# Minibinder design against a Xenopus C-type lectin domain protein

The target was a C-type lectin domain-containing protein from the frog Xenopus tropicalis, and the sequence used may represent just one of its domains. The site spanned strands and loops rich in aspartate and glutamate, interspersed with aromatic residues and lysines. All structures and binding outcomes described here were computed, not measured.

Target sequence: MKSIKQDILQTIQKEIRQCDSGWKSFDGSCYYIVTTMKNWTEARGFCKSMNSDLVIIKSAREQKFLESLTDKSYFWIGLKRDKDDKKVWRWVDGTLHNLSDGFWYEDEPNNKYGTEDCVLLWKEEKWNDDDCIDQYKAICEK

Starting design, an 84-residue minibinder: MEAKFRELDDLRDGLRRLLREGEFDDRQRAALRRRIARIDRFRDAVAAGTAGSEDEVRDQLEYAVVGAAFYLRKFRRRDARARQ

The two are predicted to dock like this:
């Protein structure tokens, strides 16, 4: 008794069920806004506890979508300065970030004092960096 | 909304002072100048009536205050570390 309409409906319901309650769907991924303030490592650990990781932003479309989910604050994302080469930024999946692909300000901090720098999403289409020990909201992706 | 504009102006003054007196490299100084210029452009647009509706101005003002406060805290911390 299955019809093409029932197959389409089941596919739609599977896609909806891909994202757990409280997660937002976009372009095949699911996103969760962590509203509690955490340092970068704690935020990453929290995402990992939900079988996810901090968000990796790969496109302008993704950046705009994430901006639509956020309030007037800063959110940790899955990008940090490499500990071995301080001119390089690395995503949580291990890939190098090409500076020309991002939404950066060109102002990088002096990391002379041994602090790590981690990356924040800001609604004004610019990423910012700050000390990874500072506490902010965060965005998980799975 | 008038109190929030005063807060923004105070934050901009703080950024200007930090630019004048802080120990920063050229890239850090450029970042401070760009943030101050962004605030100046917003204030100019409000004064000229080109910043949008009252709701849009209120929204932009709240973001401007958050961003200015973030930069002030961030660069104060960097300045303090440079002096150590």

The binder faced the site with helices 2 and 3. Each mutant was made from the running best and compared with it. All substitutions were in the binder.

## 1. Phe70→Leu

Phe70→Leu made predicted binding much weaker. In helix 3, Phe70 had rested against target Tyr74, Leu120, Asn128, Asp130 and Tyr136, whereas the mutant could not be placed reliably on the target. Leucine is hydrophobic too, but probably lacked the broad, flat face needed to cover this patch.

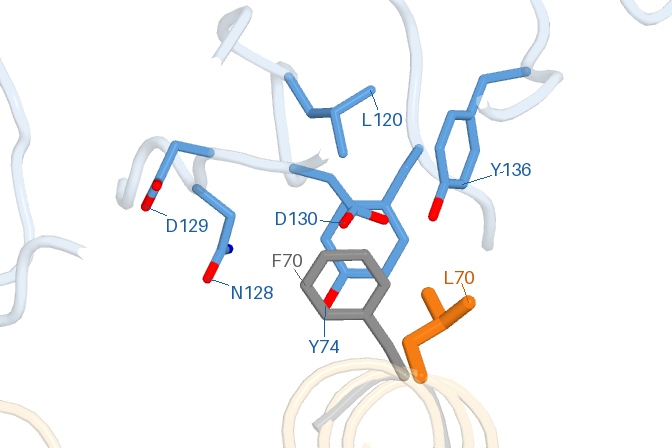
Phe70→Leu laid onto the earlier pose near target Tyr74, Leu120 and Tyr136, with the old side chain gray, the new one orange and target residues blue. Throughout, dashed lines are the polar contacts of just the one model drawn; only those that persist from model to model count as bonds in the text.

## 2. Arg41→Ala + Tyr71→Trp + Arg78→Tyr

Arg41→Ala + Tyr71→Trp + Arg78→Tyr came out ahead in the prediction and became the running best. Position 41 in helix 2 had no steady target contact before or after. In helix 3, Tyr71 had only grazed target Tyr105 and Asn128, while the larger tryptophan lay against Glu108 and hydrogen-bonded to Glu125. Position 78 traded a salt bridge with target Asp129 for packing and hydrogen bonds at Asn110 and Asn111.

The pose also shifted, bringing binder Asp25, Arg27 and Gln28 against target Lys112, Asp107 and Asn110, respectively. The wider interface may explain the gain, but no single substitution could be credited.

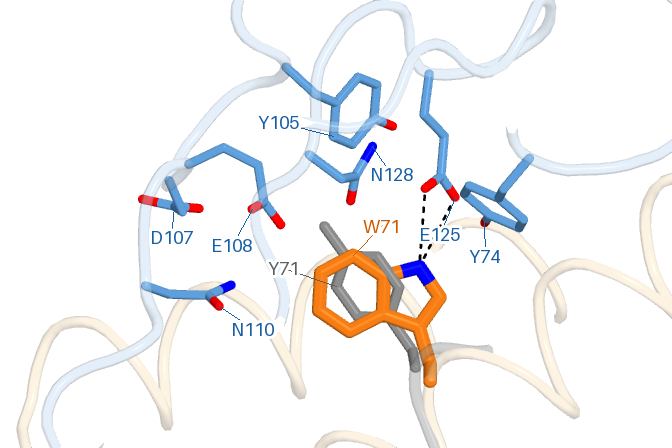
Tyr71→Trp among target Tyr105, Glu108, Glu125 and Asn128.

## 3. Arg81→Leu

The predicted effect of Arg81→Leu was negative. Near the end of helix 3, leucine kept arginine's contact with target Tyr113 but gave up its salt bridge to Asp131. Binder Arg35 and Arg38 also lost their bridges to target Glu125, and binder Tyr63 left target Glu124, so the cost may have extended beyond the substituted position.

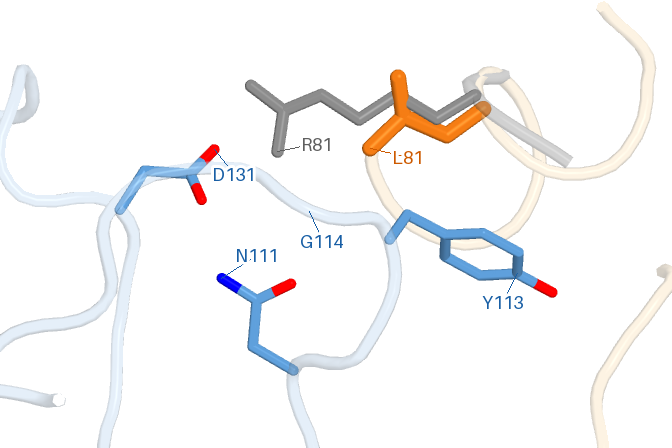
Arg81→Leu beside target Tyr113 and Asp131.

## 4. Gln28→Glu + Ala31→Arg + Tyr63→Phe

Gln28→Glu + Ala31→Arg + Tyr63→Phe was expected to reduce affinity. In helix 2, Gln28 had hydrogen-bonded to the backbone of target Asn110, and Ala31 had lain at the fringe of Asp107 and Asn110. Tyr63 in helix 3 had nestled against target Lys72, Trp122 and Glu124. Its hydroxyl may have suited those charged neighbours, but the mutant's pose was uncertain and the cause remained unresolved.

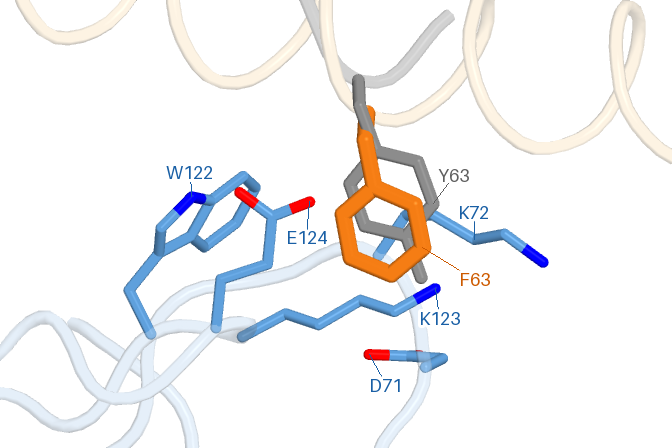
Tyr63→Phe near target Lys72, Trp122, Lys123 and Glu124.

## 5. Val66→Leu + Gly67→Leu + Arg77→Asn

With Val66→Leu + Gly67→Leu + Arg77→Asn, all in helix 3, predicted binding was far weaker. Val66 had touched target Trp122, Gly67 had skimmed Tyr74 and Trp122, and Arg77 had formed salt bridges with Asp130, Asp131 and Asp134. No dependable pose emerged. The leucines may have crowded the aromatic surface, while the short, neutral asparagine could not replace those bridges.

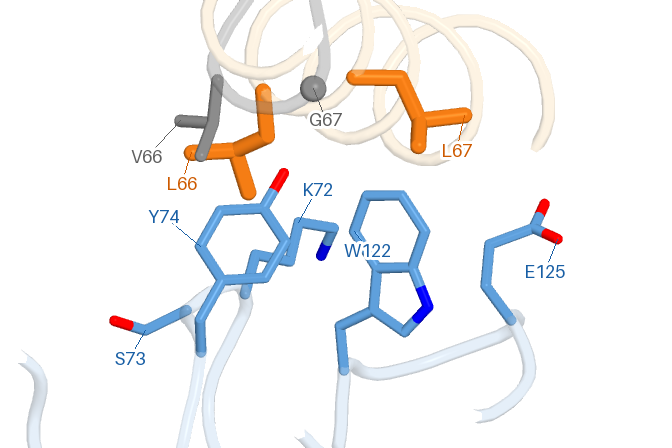
Val66→Leu and Gly67→Leu next to target Tyr74 and Trp122.

## 6. Arg34→Glu + Glu62→Asn + Arg73→Leu

Arg34→Glu + Glu62→Asn + Arg73→Leu was predicted to be strongly deleterious. Arg34 in helix 2 had paired with target Glu106 and Asp107. In helix 3, Glu62 had paired with target Lys72, and Arg73 had hydrogen-bonded to Tyr136. The mutant's placement was unreliable. Putting a carboxylate near an acidic loop could have caused repulsion, though either of the other substitutions might have mattered as much.

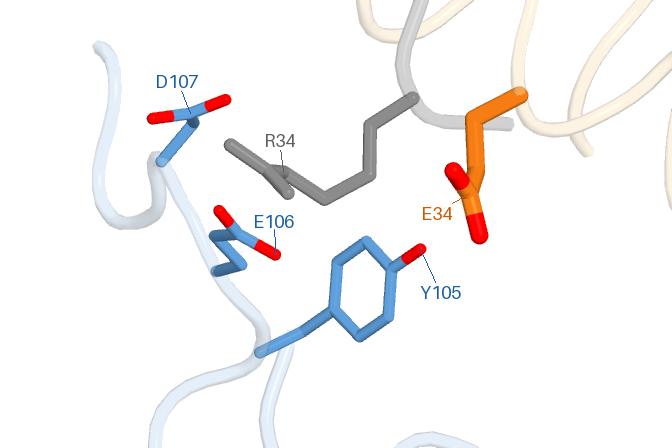
Arg34→Glu facing target Tyr105, Glu106 and Asp107.

## 7. Ala30→Gly

Ala30→Gly was predicted to be neutral, and the running best stayed unchanged. Both residues merely brushed target Asp107 from helix 2, suggesting that the methyl group contributed little. Binder Trp71 and Arg77 gained packing against target Glu125 and Asp131, respectively, without an evident benefit.

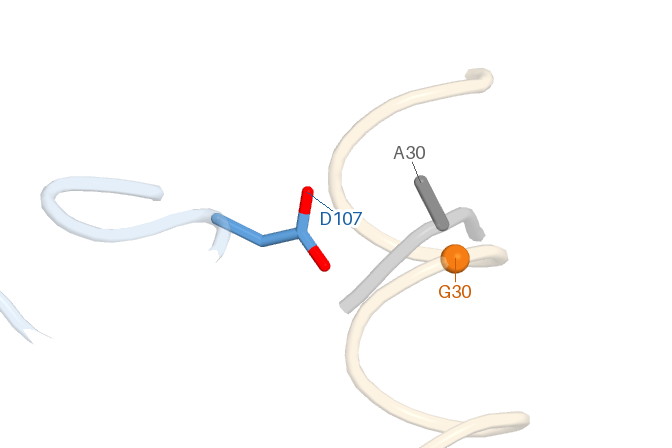
Ala30→Gly near target Asp107.

## 8. Ala82→Phe

Ala82→Phe fell far behind in the prediction. Ala82, toward the end of helix 3, had sat against target Tyr113, and the mutant yielded no trustworthy complex. An aromatic neighbour does not guarantee useful stacking, and there may have been too little room for a ring here.

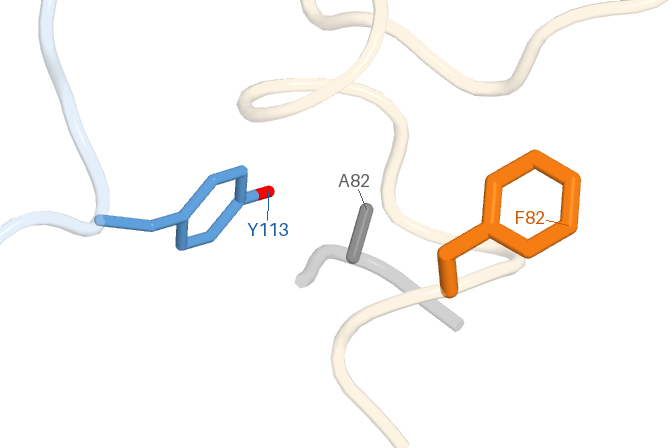
Ala82→Phe laid onto the earlier pose beside target Tyr113.

## 9. Arg27→Lys + Lys74→Asn + Arg81→Asn

Arg27→Lys + Lys74→Asn + Arg81→Asn was expected to reduce affinity sharply. Arg27 in helix 2 had contacted target Asp107 and the Pro109 backbone. In helix 3, Lys74 had formed salt bridges with target Glu108 and Asp129 and a hydrogen bond with Asn110, while Arg81 had reached Tyr113 and Asp131. The mutant could not be positioned with confidence. Lost charge and reach against an acidic surface were plausible causes, although the substitutions were not separated.

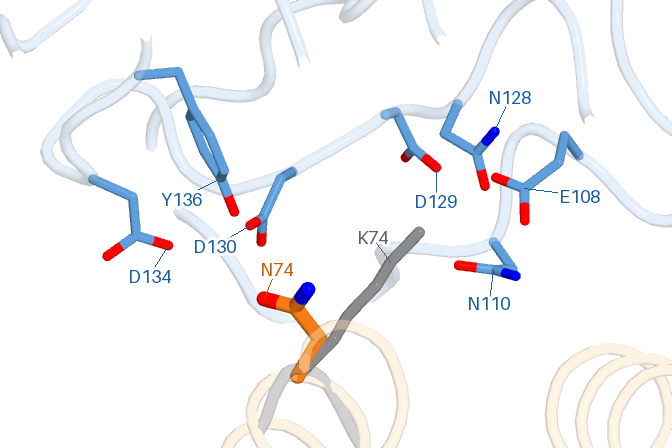
Lys74→Asn laid onto the earlier pose near target Glu108, Asn110 and Asp129.

## 10. Arg73→Ile

Arg73→Ile had a large negative predicted effect. From helix 3, Arg73 had hydrogen-bonded to target Tyr136, close to Asp130 and Asp134. No reliable binding mode was found with isoleucine, which offers neither a side-chain hydrogen bond nor a charge. This polar spot probably favored a long, positive side chain, an inference also consistent with mutant 6.

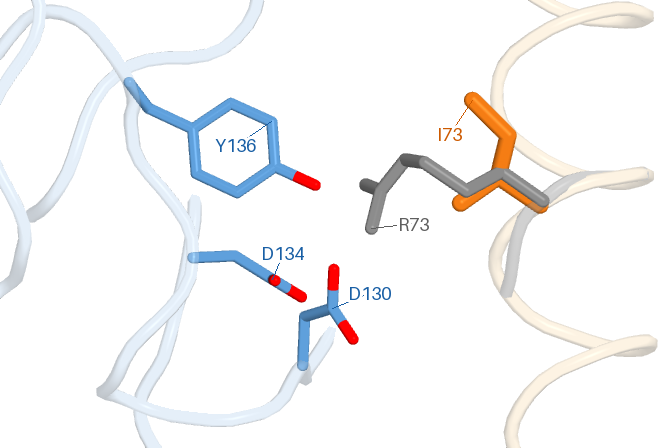
Arg73→Ile laid onto the earlier pose near target Asp130, Asp134 and Tyr136.

## 11. Phe75→His

Predicted binding was much weaker after Phe75→His. Phe75 in helix 3 had leaned against target Asn110, and the mutant's pose was uncertain. The smaller, more polar ring may have packed less well, but that modest contact did not explain so large a loss.

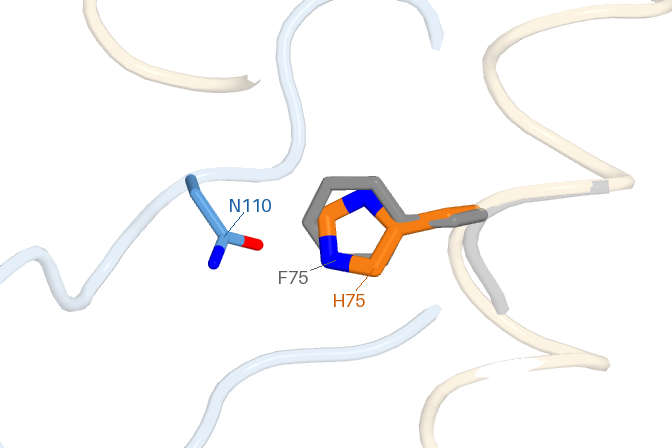
Phe75→His laid onto the earlier pose beside target Asn110.

## 12. Arg34→Asn

Arg34→Asn was expected to enhance affinity and was carried into the running best. This helix 2 position exchanged salt bridges with target Glu106 and Asp107 for a hydrogen bond to Asp107. Meanwhile, binder Ala31 settled against target Asp107, and binder Arg38 against target Tyr105. The shorter amide may have let the helix sit more snugly while still offering the acidic loop a hydrogen-bond donor, which the glutamate in mutant 6 could not.

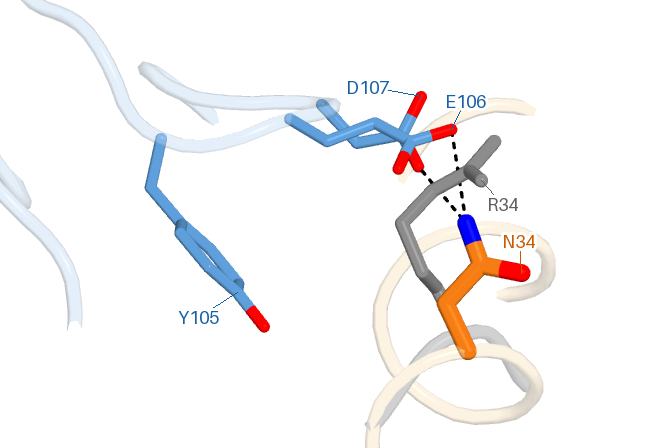
Arg34→Asn alongside target Tyr105, Glu106 and Asp107.

## 13. Gln28→Glu

On its own, Gln28→Glu was predicted to be highly deleterious. In helix 2, Gln28 had touched target Asn110 and hydrogen-bonded to its backbone. Glutamate instead formed a salt bridge with Lys112 and a hydrogen bond with Tyr113, and binder Lys74 and Arg83 also gained contacts. However, binder Arg27, Ala31 and Arg38 lost contacts with target Pro109, Asp107 and Tyr105, respectively. A looser fit along that loop may have outweighed the new charge pair.

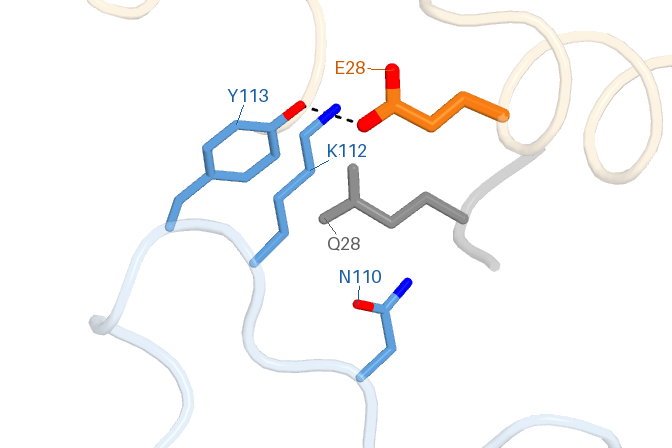
Gln28→Glu near target Asn110, Lys112 and Tyr113.

## 14. Gln28→Glu + Ala31→Arg + Arg81→Leu

Gln28→Glu + Ala31→Arg + Arg81→Leu made predicted binding much stronger and became the running best. Glu28 again left target Asn110 for Lys112 and Tyr113. Where Ala31 had simply touched target Asp107, arginine formed salt bridges with Asp107 and Glu108 and hydrogen-bonded to the Glu106 backbone. Leu81 gave up the bridge to target Asp131 and rested against Tyr113 and Thr115. Binder Tyr63, Lys74 and Arg77 gained contacts, while Arg27 and Arg38 lost some.

Gln28→Glu and Arg81→Leu had each been unfavorable alone, the latter in an earlier background. Arg31 may have secured the loop that Glu28 loosened, but it was never tested alone, and that pair had also appeared in the unfavorable mutant 4. The gain belonged to the combination.

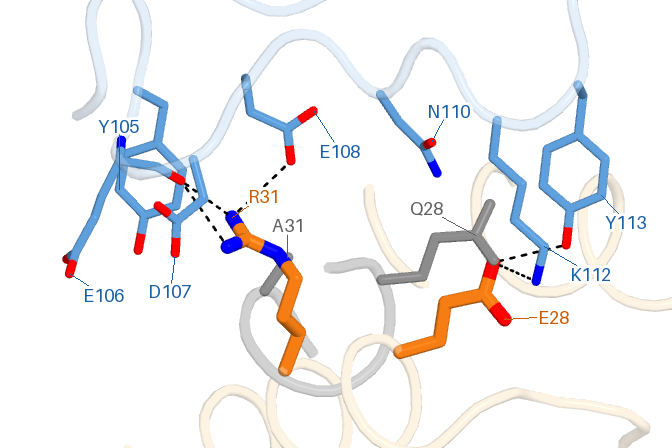
Gln28→Glu and Ala31→Arg along target Glu106, Asp107, Glu108, Lys112 and Tyr113.

## 15. Tyr63→Leu + Phe70→Ile + Arg73→Leu

The prediction put Tyr63→Leu + Phe70→Ile + Arg73→Leu far behind. Along helix 3, Tyr63 had covered target Lys72, Trp122, Lys123 and Glu124, and Phe70 had filled the patch around Tyr74 and Leu120. Arg73 had bridged to target Asp130 and Asp134 and hydrogen-bonded to Tyr136. No convincing pose remained, in keeping with the losses from aliphatic replacements at positions 70 and 73 in mutants 1 and 10.

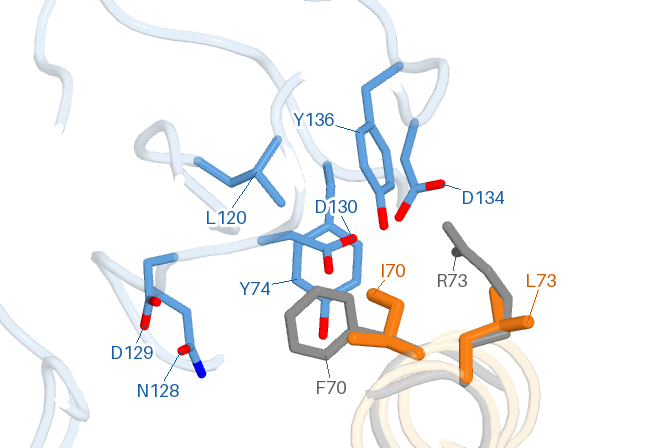
Phe70→Ile and Arg73→Leu laid onto the earlier pose near target Tyr74, Asp130, Asp134 and Tyr136.

## 16. Glu62→Leu + Phe70→Gly + Trp71→Tyr

Glu62→Leu + Phe70→Gly + Trp71→Tyr was expected to weaken binding greatly. These helix 3 residues had supplied, respectively, the salt bridge to target Lys72, the ring against Tyr74 and Tyr136, and an indole that touched Tyr105 and Asn128 and hydrogen-bonded to Glu125. The modelled complex was unreliable. Removing the Phe70 side chain might have been enough, and glycine could also have destabilized the helix.

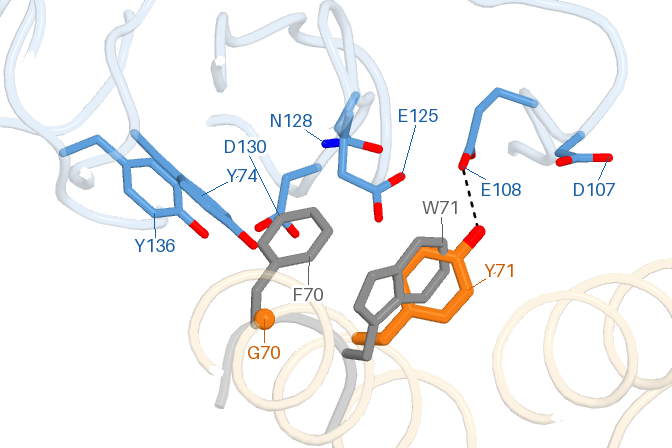
Trp71→Tyr and Phe70→Gly near target Tyr74, Glu125, Asn128 and Tyr136.

## 17. Arg27→Glu + Tyr63→Ile + Trp71→Ala

For Arg27→Glu + Tyr63→Ile + Trp71→Ala, the predicted effect was strongly negative. Arg27 in helix 2 had hydrogen-bonded to the backbone of target Asp107, which a glutamate might repel. The helix 3 substitutions removed the rings lying against target Trp122 and Tyr105. With no well-defined pose, charge reversal and lost packing could not be told apart.

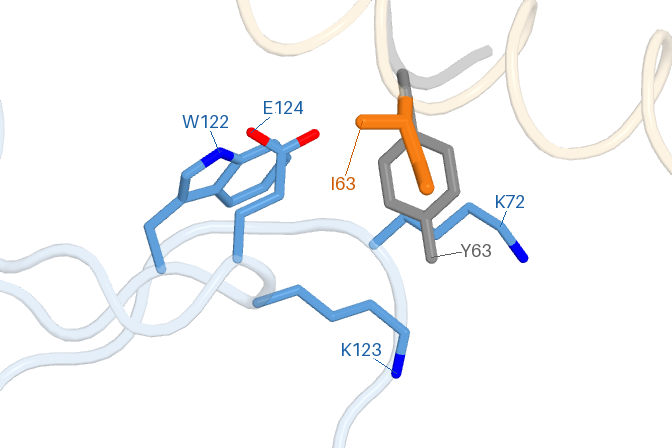
Tyr63→Ile against target Lys72, Trp122, Lys123 and Glu124.

## 18. Glu28→Gln + Arg35→Glu + Phe70→Leu

Glu28→Gln + Arg35→Glu + Phe70→Leu left predicted binding far weaker. In helix 2, Gln28 only grazed target Lys112 and Tyr113, which glutamate had engaged, and Glu35 kept a hydrogen bond to Tyr105 but lost arginine's bridge to Glu125. In helix 3, Leu70 retained target Tyr74 and Tyr136 but no longer reached Leu120, Asn128 or Asp130, supporting the reading of mutant 1.

Binder Arg31 and Arg38 also lost salt bridges, and Arg38 came near the like-charged target Lys126. New bridges from binder Lys74 and Arg77 apparently did not compensate.

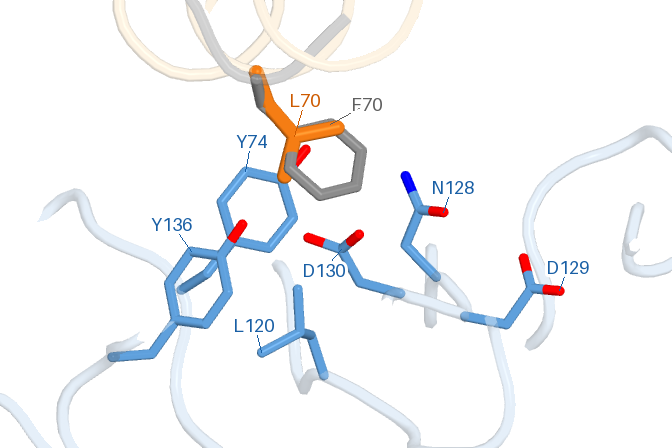
Phe70→Leu among target Tyr74, Leu120, Asn128, Asp130 and Tyr136.

## The final design

Mutant 14 was the overall best, with a confidently modelled interface and much stronger predicted binding than the start. It carried Gln28→Glu + Ala31→Arg + Arg34→Asn + Arg41→Ala + Tyr71→Trp + Arg78→Tyr + Arg81→Leu.

Final sequence: MEAKFRELDDLRDGLRRLLREGEFDDRERARLRNRIARIDAFRDAVAAGTAGSEDEVRDQLEYAVVGAAFWLRKFRRYDALARQ

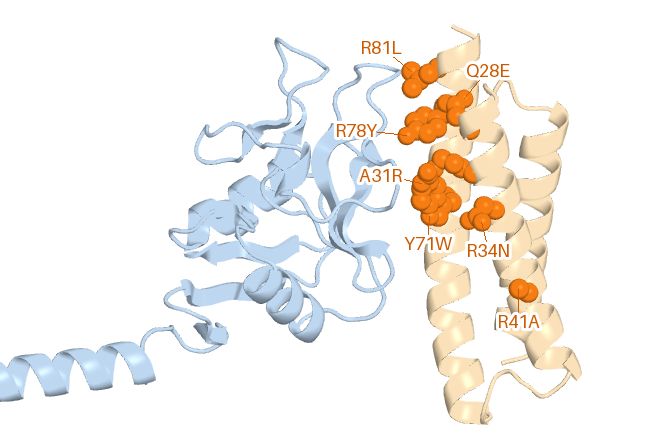
The final complex, with the target pale blue, the binder pale orange and side chains that differ from the start shown as orange spheres.

## What the target wants from a binder

The predictions favored an aromatic centre on helix 3. Binder Phe70 covered target Tyr74, Leu120 and Tyr136, and had direct support from a single substitution. Around it, binder Tyr63 and Val66 met target Trp122, and Trp71 met target Tyr105 and Glu125. Farther along, binder Tyr78 and Leu81 lay against target Tyr113. These surrounding preferences rested mainly on combined substitutions.

Matched charges framed that centre. Long, positive side chains at binder positions 73, 74 and 77 faced the target's aspartates, with Arg73 the best supported. On helix 2, Arg31 met target Asp107 and Glu108, and Arg35 and Arg38 met Glu125. Binder carboxylates suited the target's lysines, with Asp59 and Glu62 at Lys72, and Asp25 and Glu28 at Lys112. Glu28, however, was favored only together with Arg31 and Leu81, and neutral asparagine was preferred to arginine at position 34.

The predictions argued against shrinking Phe70, making position 73 aliphatic, putting histidine at 75 or adding a bulky ring at 82. Less directly, they disfavored bulk at 66 and 67 and acidic residues at 27, 34 and 35. A new salt bridge did not ensure stronger predicted binding, and its value appeared to depend on how the rest of the interface fitted.